Side-chain choices in a minibinder against a fungal secreted protein

The target is a small secreted protein from the Sordariomycetes fungi, or possibly one domain of it. Its binding site combines β-strands and neighboring loops, with hydrophobic, aromatic and acidic side chains.

Target sequence: MVYLTSYSGICLAALLITAQAQEHLNITALTGRDNISVLECWQFVNPFIMLTTPGRIGTQSLQLPSPANASYDIIPSHFDGVLHNAPRRQFVWWISGQVHFTLPNATDEAWIYGGKNGLIFAEDTADVSEWGHGTAFPSDEETVALTMPTVDGVVPEHTVLHNGACGPQELSD

The starting design is a helical minibinder of 76 residues: DDIAEIRRLIARLQGLDAASEEYERLFYEAMRLQMEVARSNRRFGELLDESERRRIKEVFDRFVAANPDKAPAFNH

In silico complex, binder last:
Amino acid sequence: MVYLTSYSGICLAALLITAQAQEHLNITALTGRDNISVLECWQFVNPFIMLTTPGRIGTQSLQLPSPANASYDIIPSHFDGVLHNAPRRQFVWWISGQVHFTLPNATDEAWIYGGKNGLIFAEDTADVSEWGHGTAFPSDEETVALTMPTVDGVVPEHTVLHNGACGPQELSD
Amino acid sequence: DDIAEIRRLIARLQGLDAASEEYERLFYEAMRLQMEVARSNRRFGELLDESERRRIKEVFDRFVAANPDKAPAFNH
Repeated sequence: MVYLTSYSGICLAALLITAQAQEHLNITALTGRDNISVLECWQFVNPFIMLTTPGRIGTQSLQLPSPANASYDIIPSHFDGVLHNAPRRQFVWWISGQVHFTLPNATDEAWIYGGKNGLIFAEDTADVSEWGHGTAFPSDEETVALTMPTVDGVVPEHTVLHNGACGPQELSD
Repeated sequence: DDIAEIRRLIARLQGLDAASEEYERLFYEAMRLQMEVARSNRRFGELLDESERRRIKEVFDRFVAANPDKAPAFNH
């Protein structure tokens, strides 16, 4: 009986080690604070899960809030976005190209490059941000984004790692 | 005075057809100047009264409505 208890303790320690290795998605977010847009680096509370079904073993998966009325946006090179609000609470995945985010009343800024680290959340809607944010598209190529508002404006559960955009230390290679 | 210039540009825009080339030109002039002032003066919004802030937003909304080919670029 006592030795079986010790064996169970070893198994629990092994399970805790594997749980501590779970990864979390980090993304740059545009949000409102004191009626002005700010940039934050978010870490999602729910971790990736490792899939174990045949044909999917080793795949990491994270369920996101359900999207509604998604759009595929092709933005001309050198378009000046000026100040504007996010029209809805939404994921934006920058697929290719680049966007330069700037903020009113602040020097904080973000460069988002298309690809795996191109996912952001924008929630600086007019009810929480007087002026919104600025966008610039300095690439000589078109910039492509997938815009995915969330059903009922659901905001993904997150912690704020720091003010300002996520940097290389939070993003994947 | 950049705030006075913003006020003049917004007043001019209110009298123009939002689909016109002149509206587009003055729109970008006003919005770029507003952004530069907002970045350098954290109290920019407090220097405008409620009706002035509303007129700036109206000028923006009219531009987007009249130029649907540009609307996707503001969808973020």

All structures and outcomes here are computed rather than measured. Each mutant is made from the best design so far, called the template, and compared with it. Substitutions always refer to the binder.

1. Is Met35Ile + Ala73Tyr + Phe74Met affinity-enhancing, affinity-reducing or neutral? It is predicted to be strongly affinity-reducing. In the template, Met35 in helix 2 rests against the target's Leu83 and Gly134, while Ala73 and Phe74 in helix 4 both meet the target's Phe79. The mutant cannot be placed reliably on the target. Tyrosine may crowd a site suited to alanine, and methionine lacks a flat ring. The starting design remains the template.

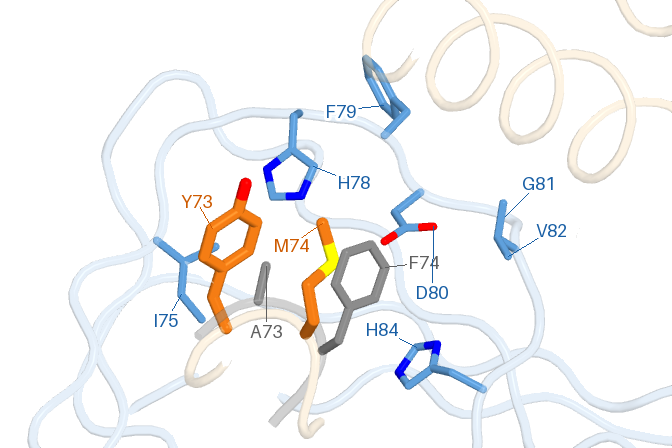
Phe74Met and Ala73Tyr near the target's Ile75, Phe79 and His84, with old side chains gray, new ones orange and target residues blue. Dashes in these pictures mark polar contacts in a single prediction; the description keeps to bonds found in a majority of the models.

2. Does Tyr28Leu + Asn75Ala + His76Phe gain or lose affinity? It loses a great deal of predicted affinity. The template's Tyr28, in helix 2, covers the target's Asp80 and Val82. At the binder's C-terminus, Asn75 hydrogen-bonds to the target's Ser71 and Arg88, and His76 to the target's Asp73 and Thr147. Alanine and phenylalanine cannot make those side-chain bonds, but without a dependable complex the cause stays open.

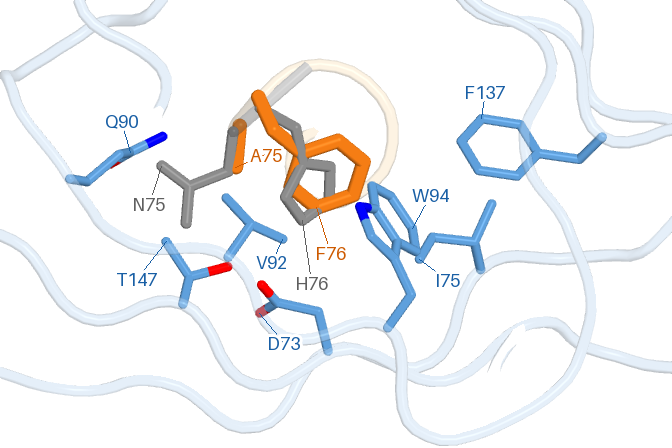
His76Phe and Asn75Ala beside the target's Asp73, Gln90, Val92 and Trp94.

3. Does Arg42Ile + Arg43His + Leu48Val improve affinity? No, modelled affinity drops sharply. In the binder's loop after helix 2, Arg42 contacts the target's Asn105, Arg43 grazes it, and Leu48 leans on the target's Trp131. The mutant's placement is uncertain. Isoleucine and valine branch close to the backbone and might reshape this loop.

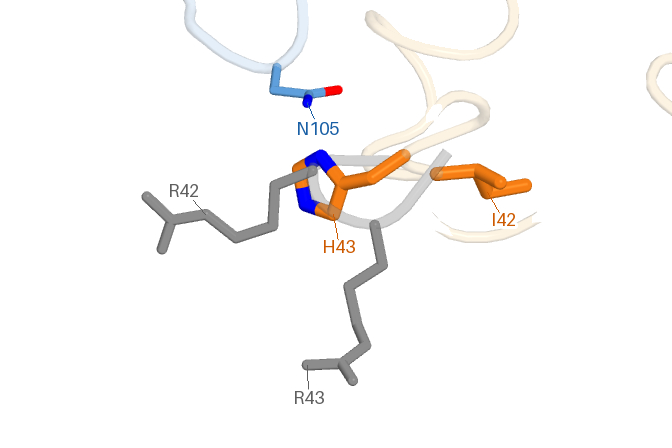
Arg43His and Arg42Ile near the target's Asn105, with the mutant overlaid on the template's pose.

4. Does Phe27Tyr + Lys57Glu + Lys70Phe reduce affinity? Yes, computed affinity falls steeply, and no clear binding mode emerges. The template's Lys57, in helix 3, forms a salt bridge with the target's Glu130, so glutamate here probably turns attraction into repulsion. The other substitutions may contribute too: binder Lys70 lies against the target's Phe79, although binder Phe27 has no regular partner.

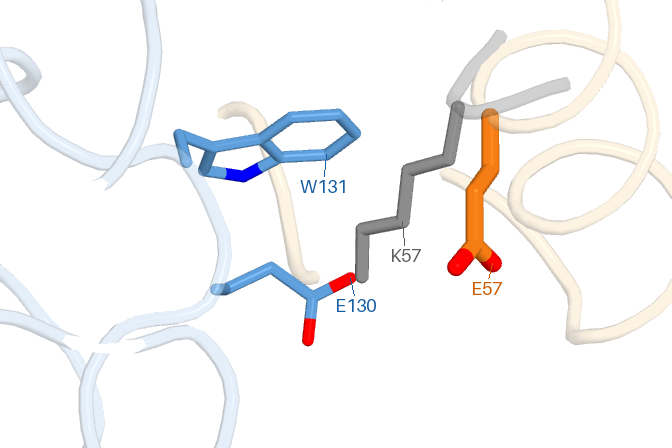
Lys57Glu beside the target's Glu130 and Trp131, with the mutant overlaid on the template's pose.

5. In which direction does Gln34Met + Pro72Tyr + Phe74Leu shift affinity? Far downward, the prediction says. The binder's Gln34 originally meets the target's Trp131, Pro72 the target's Asp73, and Phe74 the target's Phe79, Gly81 and His84. The new contacts cannot be read with confidence. Losing the phenylalanine ring or proline's backbone constraint could unsettle helix 4.

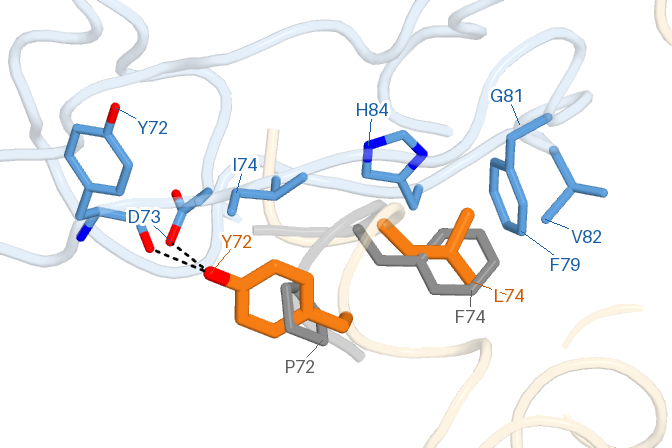
Phe74Leu and Pro72Tyr among the target's Asp73, Phe79, Gly81 and His84.

6. Would you class Phe60Met + Phe74Tyr + His76Met as enhancing, reducing or neutral? It greatly reduces predicted affinity and leaves no convincing complex. In the template, Phe60 of helix 3 and Phe74 both touch the target's His84, while His76 reaches the target's Val92 and Trp94. Two rings become flexible chains and the third gains a hydroxyl, any of which might spoil the fit.

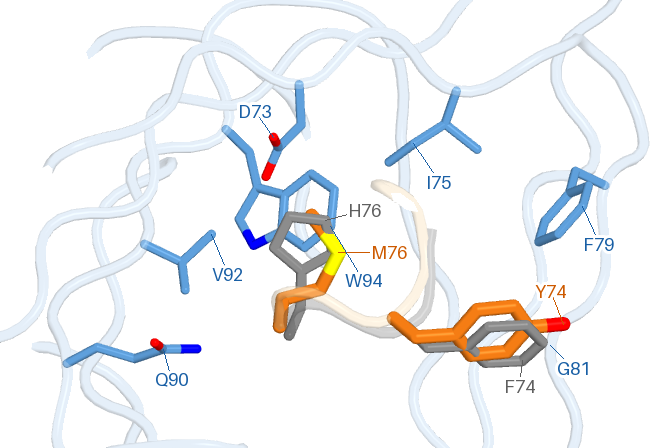
His76Met and Phe74Tyr near the target's Asp73, Phe79, Val92 and Trp94.

7. Is affinity gained or lost with Tyr28Leu + Met35Pro + Arg39Ile? Much is lost in the model. These helix 2 positions contact the target's Asp80 and Val82, its Leu83 and Gly134, and its Thr102, respectively. The mutant finds no definite position. Proline lacks the amide hydrogen that a helix needs, making it a plausible but unproven cause.

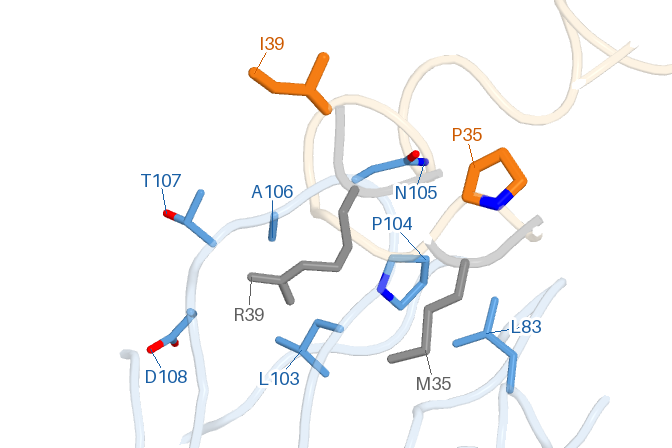
Arg39Ile and Met35Pro near the target's Leu83, Pro104 and Asn105, with the mutant overlaid on the template's pose.

8. Can Met31Phe + Arg39Ser + Asn75Asp improve affinity? No, predicted affinity is far lower, and the docking is unreliable. Binder Met31 normally touches the target's Val82, and binder Arg39 the target's Thr102. Phenylalanine may be too bulky for the first contact and serine too short for the second. Aspartate also replaces the hydrogen-bond donor of binder Asn75 with a negative charge.

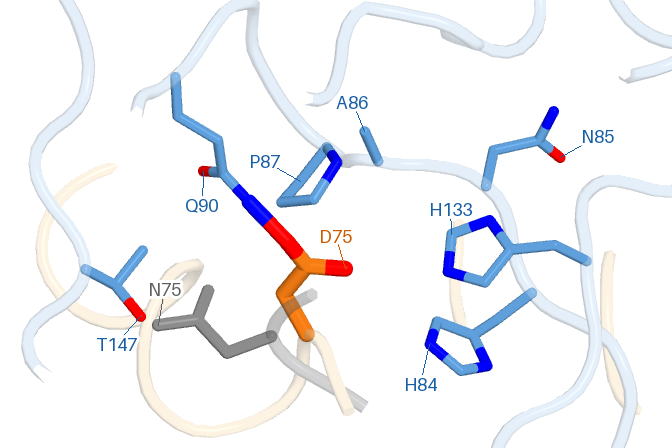
Asn75Asp among the target's His84, Pro87, Gln90 and Thr147.

9. Does Ala38Val + Arg39Leu + Ala73Glu weaken binding? Yes, predicted binding weakens, though less than in the preceding mutants. Binder Ala38 sits against the target's Pro104 and shares a backbone hydrogen bond with its Asn105, a close approach that valine may obstruct. Glutamate brings charge to where binder Ala73 meets the target's hydrophobic Ile75 and Phe79. The mutant's complex is too uncertain to confirm either idea.

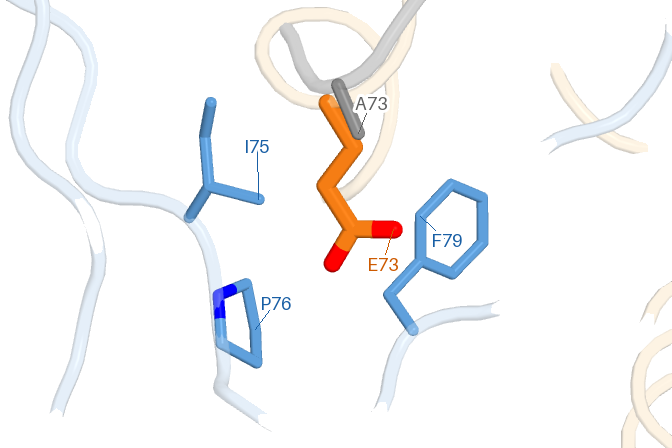
Ala73Glu beside the target's Ile75, Pro76 and Phe79.

10. Which way does Arg42Ala + Arg54Ala + Lys57Phe move affinity? Steeply downward in the model, with no trustworthy placement. Binder Arg42 contacts the target's Asn105, whereas Arg54 has no lasting partner. Phenylalanine cannot reproduce the salt bridge or hydrogen bond from binder Lys57 to the target's Glu130, and removing positive charges may suit this acidic site poorly. The template is still the starting design.

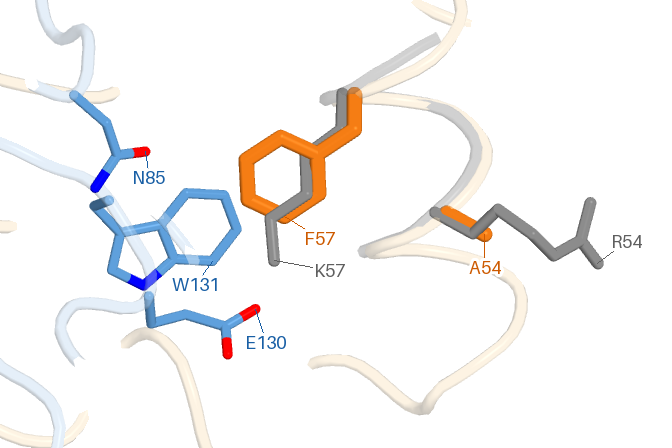
Lys57Phe and Arg54Ala near the target's Glu130 and Trp131, with the mutant overlaid on the template's pose.

11. Is Gln34Met + Glu36Arg + His76Ala enhancing, reducing or neutral for affinity? It is predicted to be strongly enhancing, and becomes the template. Met34 keeps glutamine's contact with the target's Trp131, offering the ring a less polar partner. Binder position 36 makes no consistent contact before or after. Ala76 gives up histidine's hydrogen bonds to the target's Asp73 and Thr147, yet still touches the target's Val92 and Trp94 and keeps a backbone hydrogen bond to its His133. Binder Arg53 also gains contact with the target's Glu130. A smaller terminal residue may settle more easily, but the credit belongs to the whole set.

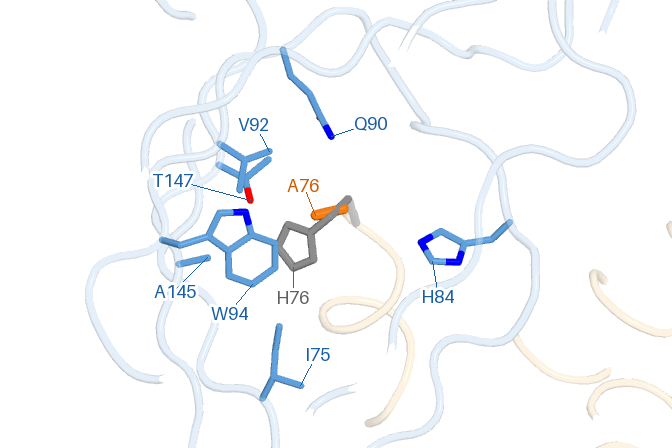
His76Ala among the target's Ile75, Val92, Trp94 and Thr147.

12. Does Leu13Val + Arg42Lys + Leu47Glu gain or lose affinity? It gains predicted affinity, and all three substitutions are carried forward. Binder position 13, in helix 1, and loop position 47 have no persistent target contact in either design. Lys42 only brushes the target's Asn105, as arginine does in the template. The contacts do not explain this gain.

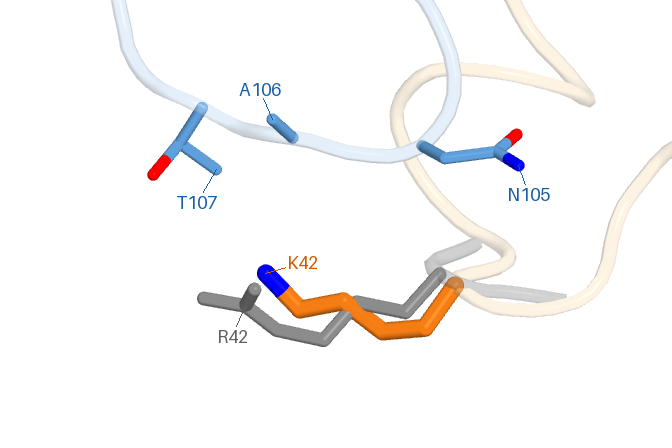
Arg42Lys beside the target's Asn105, Ala106 and Thr107.

13. Does Met34Gln + Arg36Glu + Ala76His improve affinity? No, computed affinity drops, and the template stays. This reversal restores histidine's hydrogen bonds to the target's Asp73 and Thr147. However, binder Asn75 loses its own bond to that aspartate, and binder Phe44 its backbone bond to the target's Asn105. Gln34 touches the target's Trp131 but lacks methionine's contact with the target's Leu83. Bonds gained at one residue can evidently come with losses elsewhere.

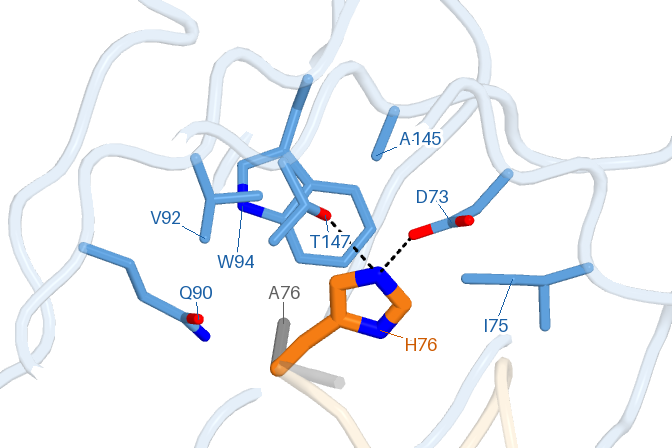
Ala76His among the target's Asp73, Val92, Trp94 and Thr147.

14. Does Lys57Gly + Phe60Tyr + Ala73Pro reduce affinity? Yes, by a wide predicted margin, and the binder docks differently. Its salt bridge to the target's Glu130 disappears. Where binder Phe60 meets the target's Val82 and His84, Tyr60 lies on the target's Ile49, Leu51 and Thr52. Gly57 and Pro73 only skim the target. Glycine and proline both tend to destabilize helices, which may contribute to the move.

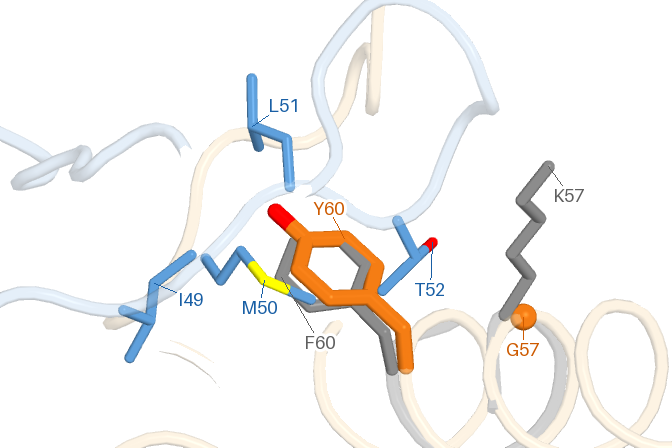
Phe60Tyr and Lys57Gly near the target's Ile49, Leu51 and Thr52, with the template overlaid on the mutant's pose.

15. In which direction does Asn41Gln + Pro72Ala + Phe74Leu shift affinity? Far downward in the prediction, with no settled binding mode. Binder Asn41 and Pro72 make only glancing contacts, with the target's Asn105 and Asp73 respectively. Binder Phe74 nestles against the target's Phe79, Gly81 and His84, so losing its ring is the likeliest cause, although that change is never tested alone.

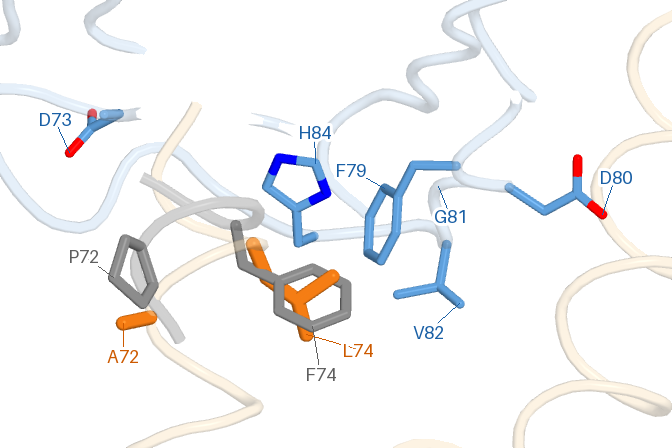
Phe74Leu and Pro72Ala near the target's Asp73, Phe79, Gly81 and His84.

16. How would you classify the effect of Met31Ile + Met35Gly + Gly45Ile on affinity? It is predicted to be strongly reducing, and the complex is poorly defined. The two binder methionines cover the target's Val82 and Leu83, while binder Gly45 grazes the target's Trp131. Glycine removes a hydrophobic side chain from helix 2, and isoleucine may restrict a loop that needs to bend.

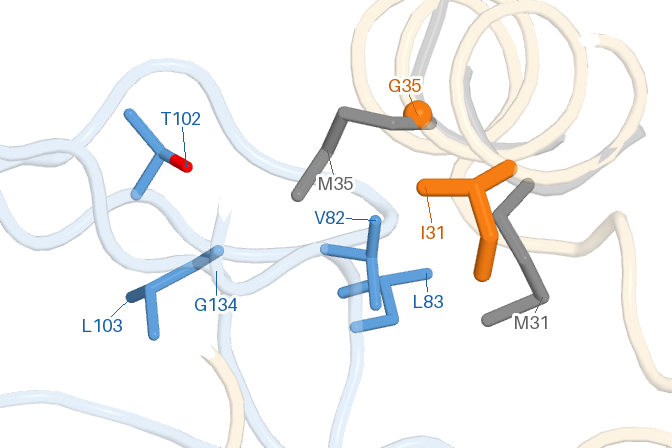
Met31Ile and Met35Gly near the target's Val82 and Leu83, with the mutant overlaid on the template's pose.

17. Is affinity gained or lost with Met35Pro + Leu48Pro + Ala76Phe? A large loss is predicted, and the binder shifts. Pro35 retains contact with the target's Leu83, but Pro48 loses leucine's contact with the target's Trp131. Phe76 keeps alanine's partners and adds the target's Asp73, Ile75 and Phe137. Meanwhile, binder Ala38 and Phe44 lose their backbone bonds to the target's Asn105. The prolines, the larger terminus or both may displace the binder.

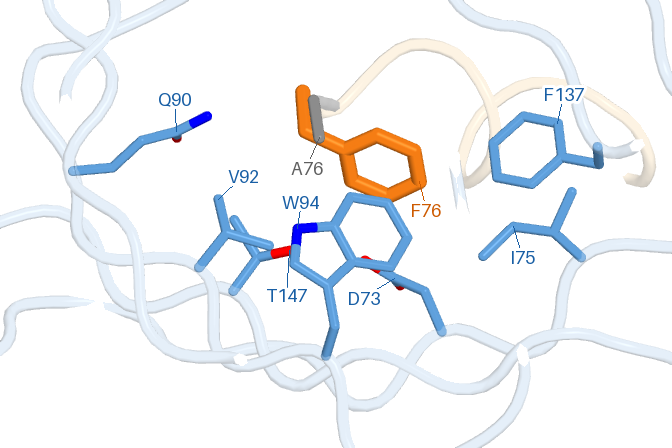
Ala76Phe among the target's Ile75, Val92, Trp94 and Phe137.

18. Does Lys42Arg + Glu47Leu + Ala76Phe improve affinity? No, modelled affinity drops greatly. The two loop positions have little or no target contact either way. Phe76 again reaches the target's Phe137, but binder Tyr28, Lys70 and Ala73 lose contact with the target's Asp80, Phe79 and Ile75, respectively. The ring may wedge the surfaces apart, though the loop reversals also undo part of an earlier favorable set.

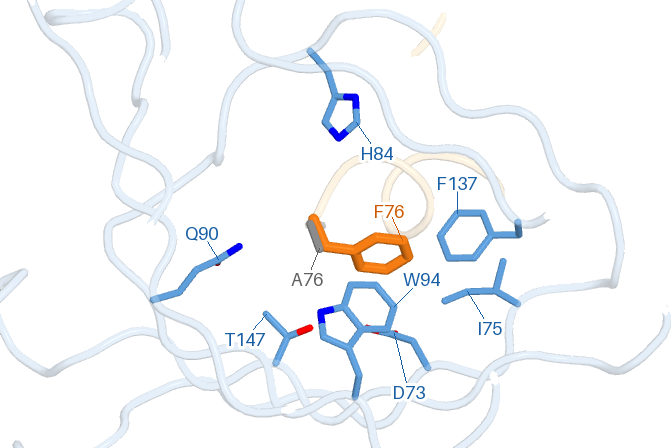
Ala76Phe beside the target's Asp73, Ile75, Trp94 and Phe137.

The best design overall is mutant 12, which carries Leu13Val + Gln34Met + Glu36Arg + Arg42Lys + Leu47Glu + His76Ala. Its interface is confidently modelled, and it is predicted to bind far better than the starting design.

Final sequence: DDIAEIRRLIARVQGLDAASEEYERLFYEAMRLMMRVARSNKRFGEELDESERRRIKEVFDRFVAANPDKAPAFNA

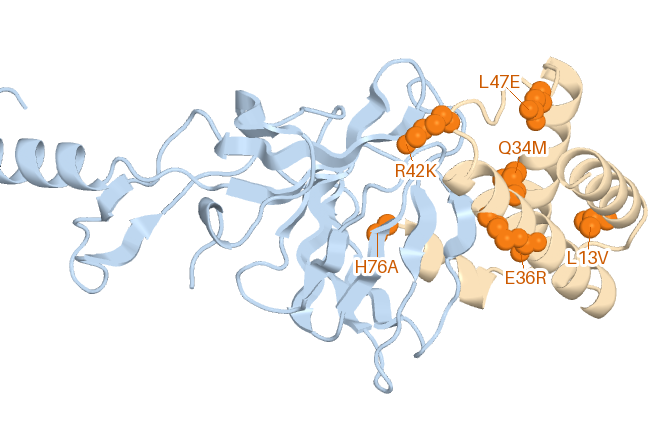
The final complex, with the target pale blue, the binder pale orange and side chains that differ from the start as orange spheres.

What does this target want from a binder? Because substitutions come in groups, preferences at single positions are inferences. The predictions favor a hydrophobic face on helix 2, with Tyr28, Met31, Met34 and Met35 covering the target's Val82 and Leu83. Binder Met34, Phe44, Leu48 and Ile56 surround the target's Trp131. Positive side chains at binder positions 32 and 57 pair with the target's Asp80 and Glu130, and the backbone at binder Ala38 and Phe44 bonds to the target's Asn105.

The predictions also favor phenylalanine at binder positions 60 and 74, against the target's His84, and alanine at 73, beside the target's Ile75 and Phe79. The binder fares best ending in a hydrogen-bonding Asn75 and a small Ala76, the latter against the target's Val92 and Trp94. They disfavor proline or glycine replacing helical contact residues, loss of the charge at position 57, and bulk at position 76, even when the larger side chain touches more of the target.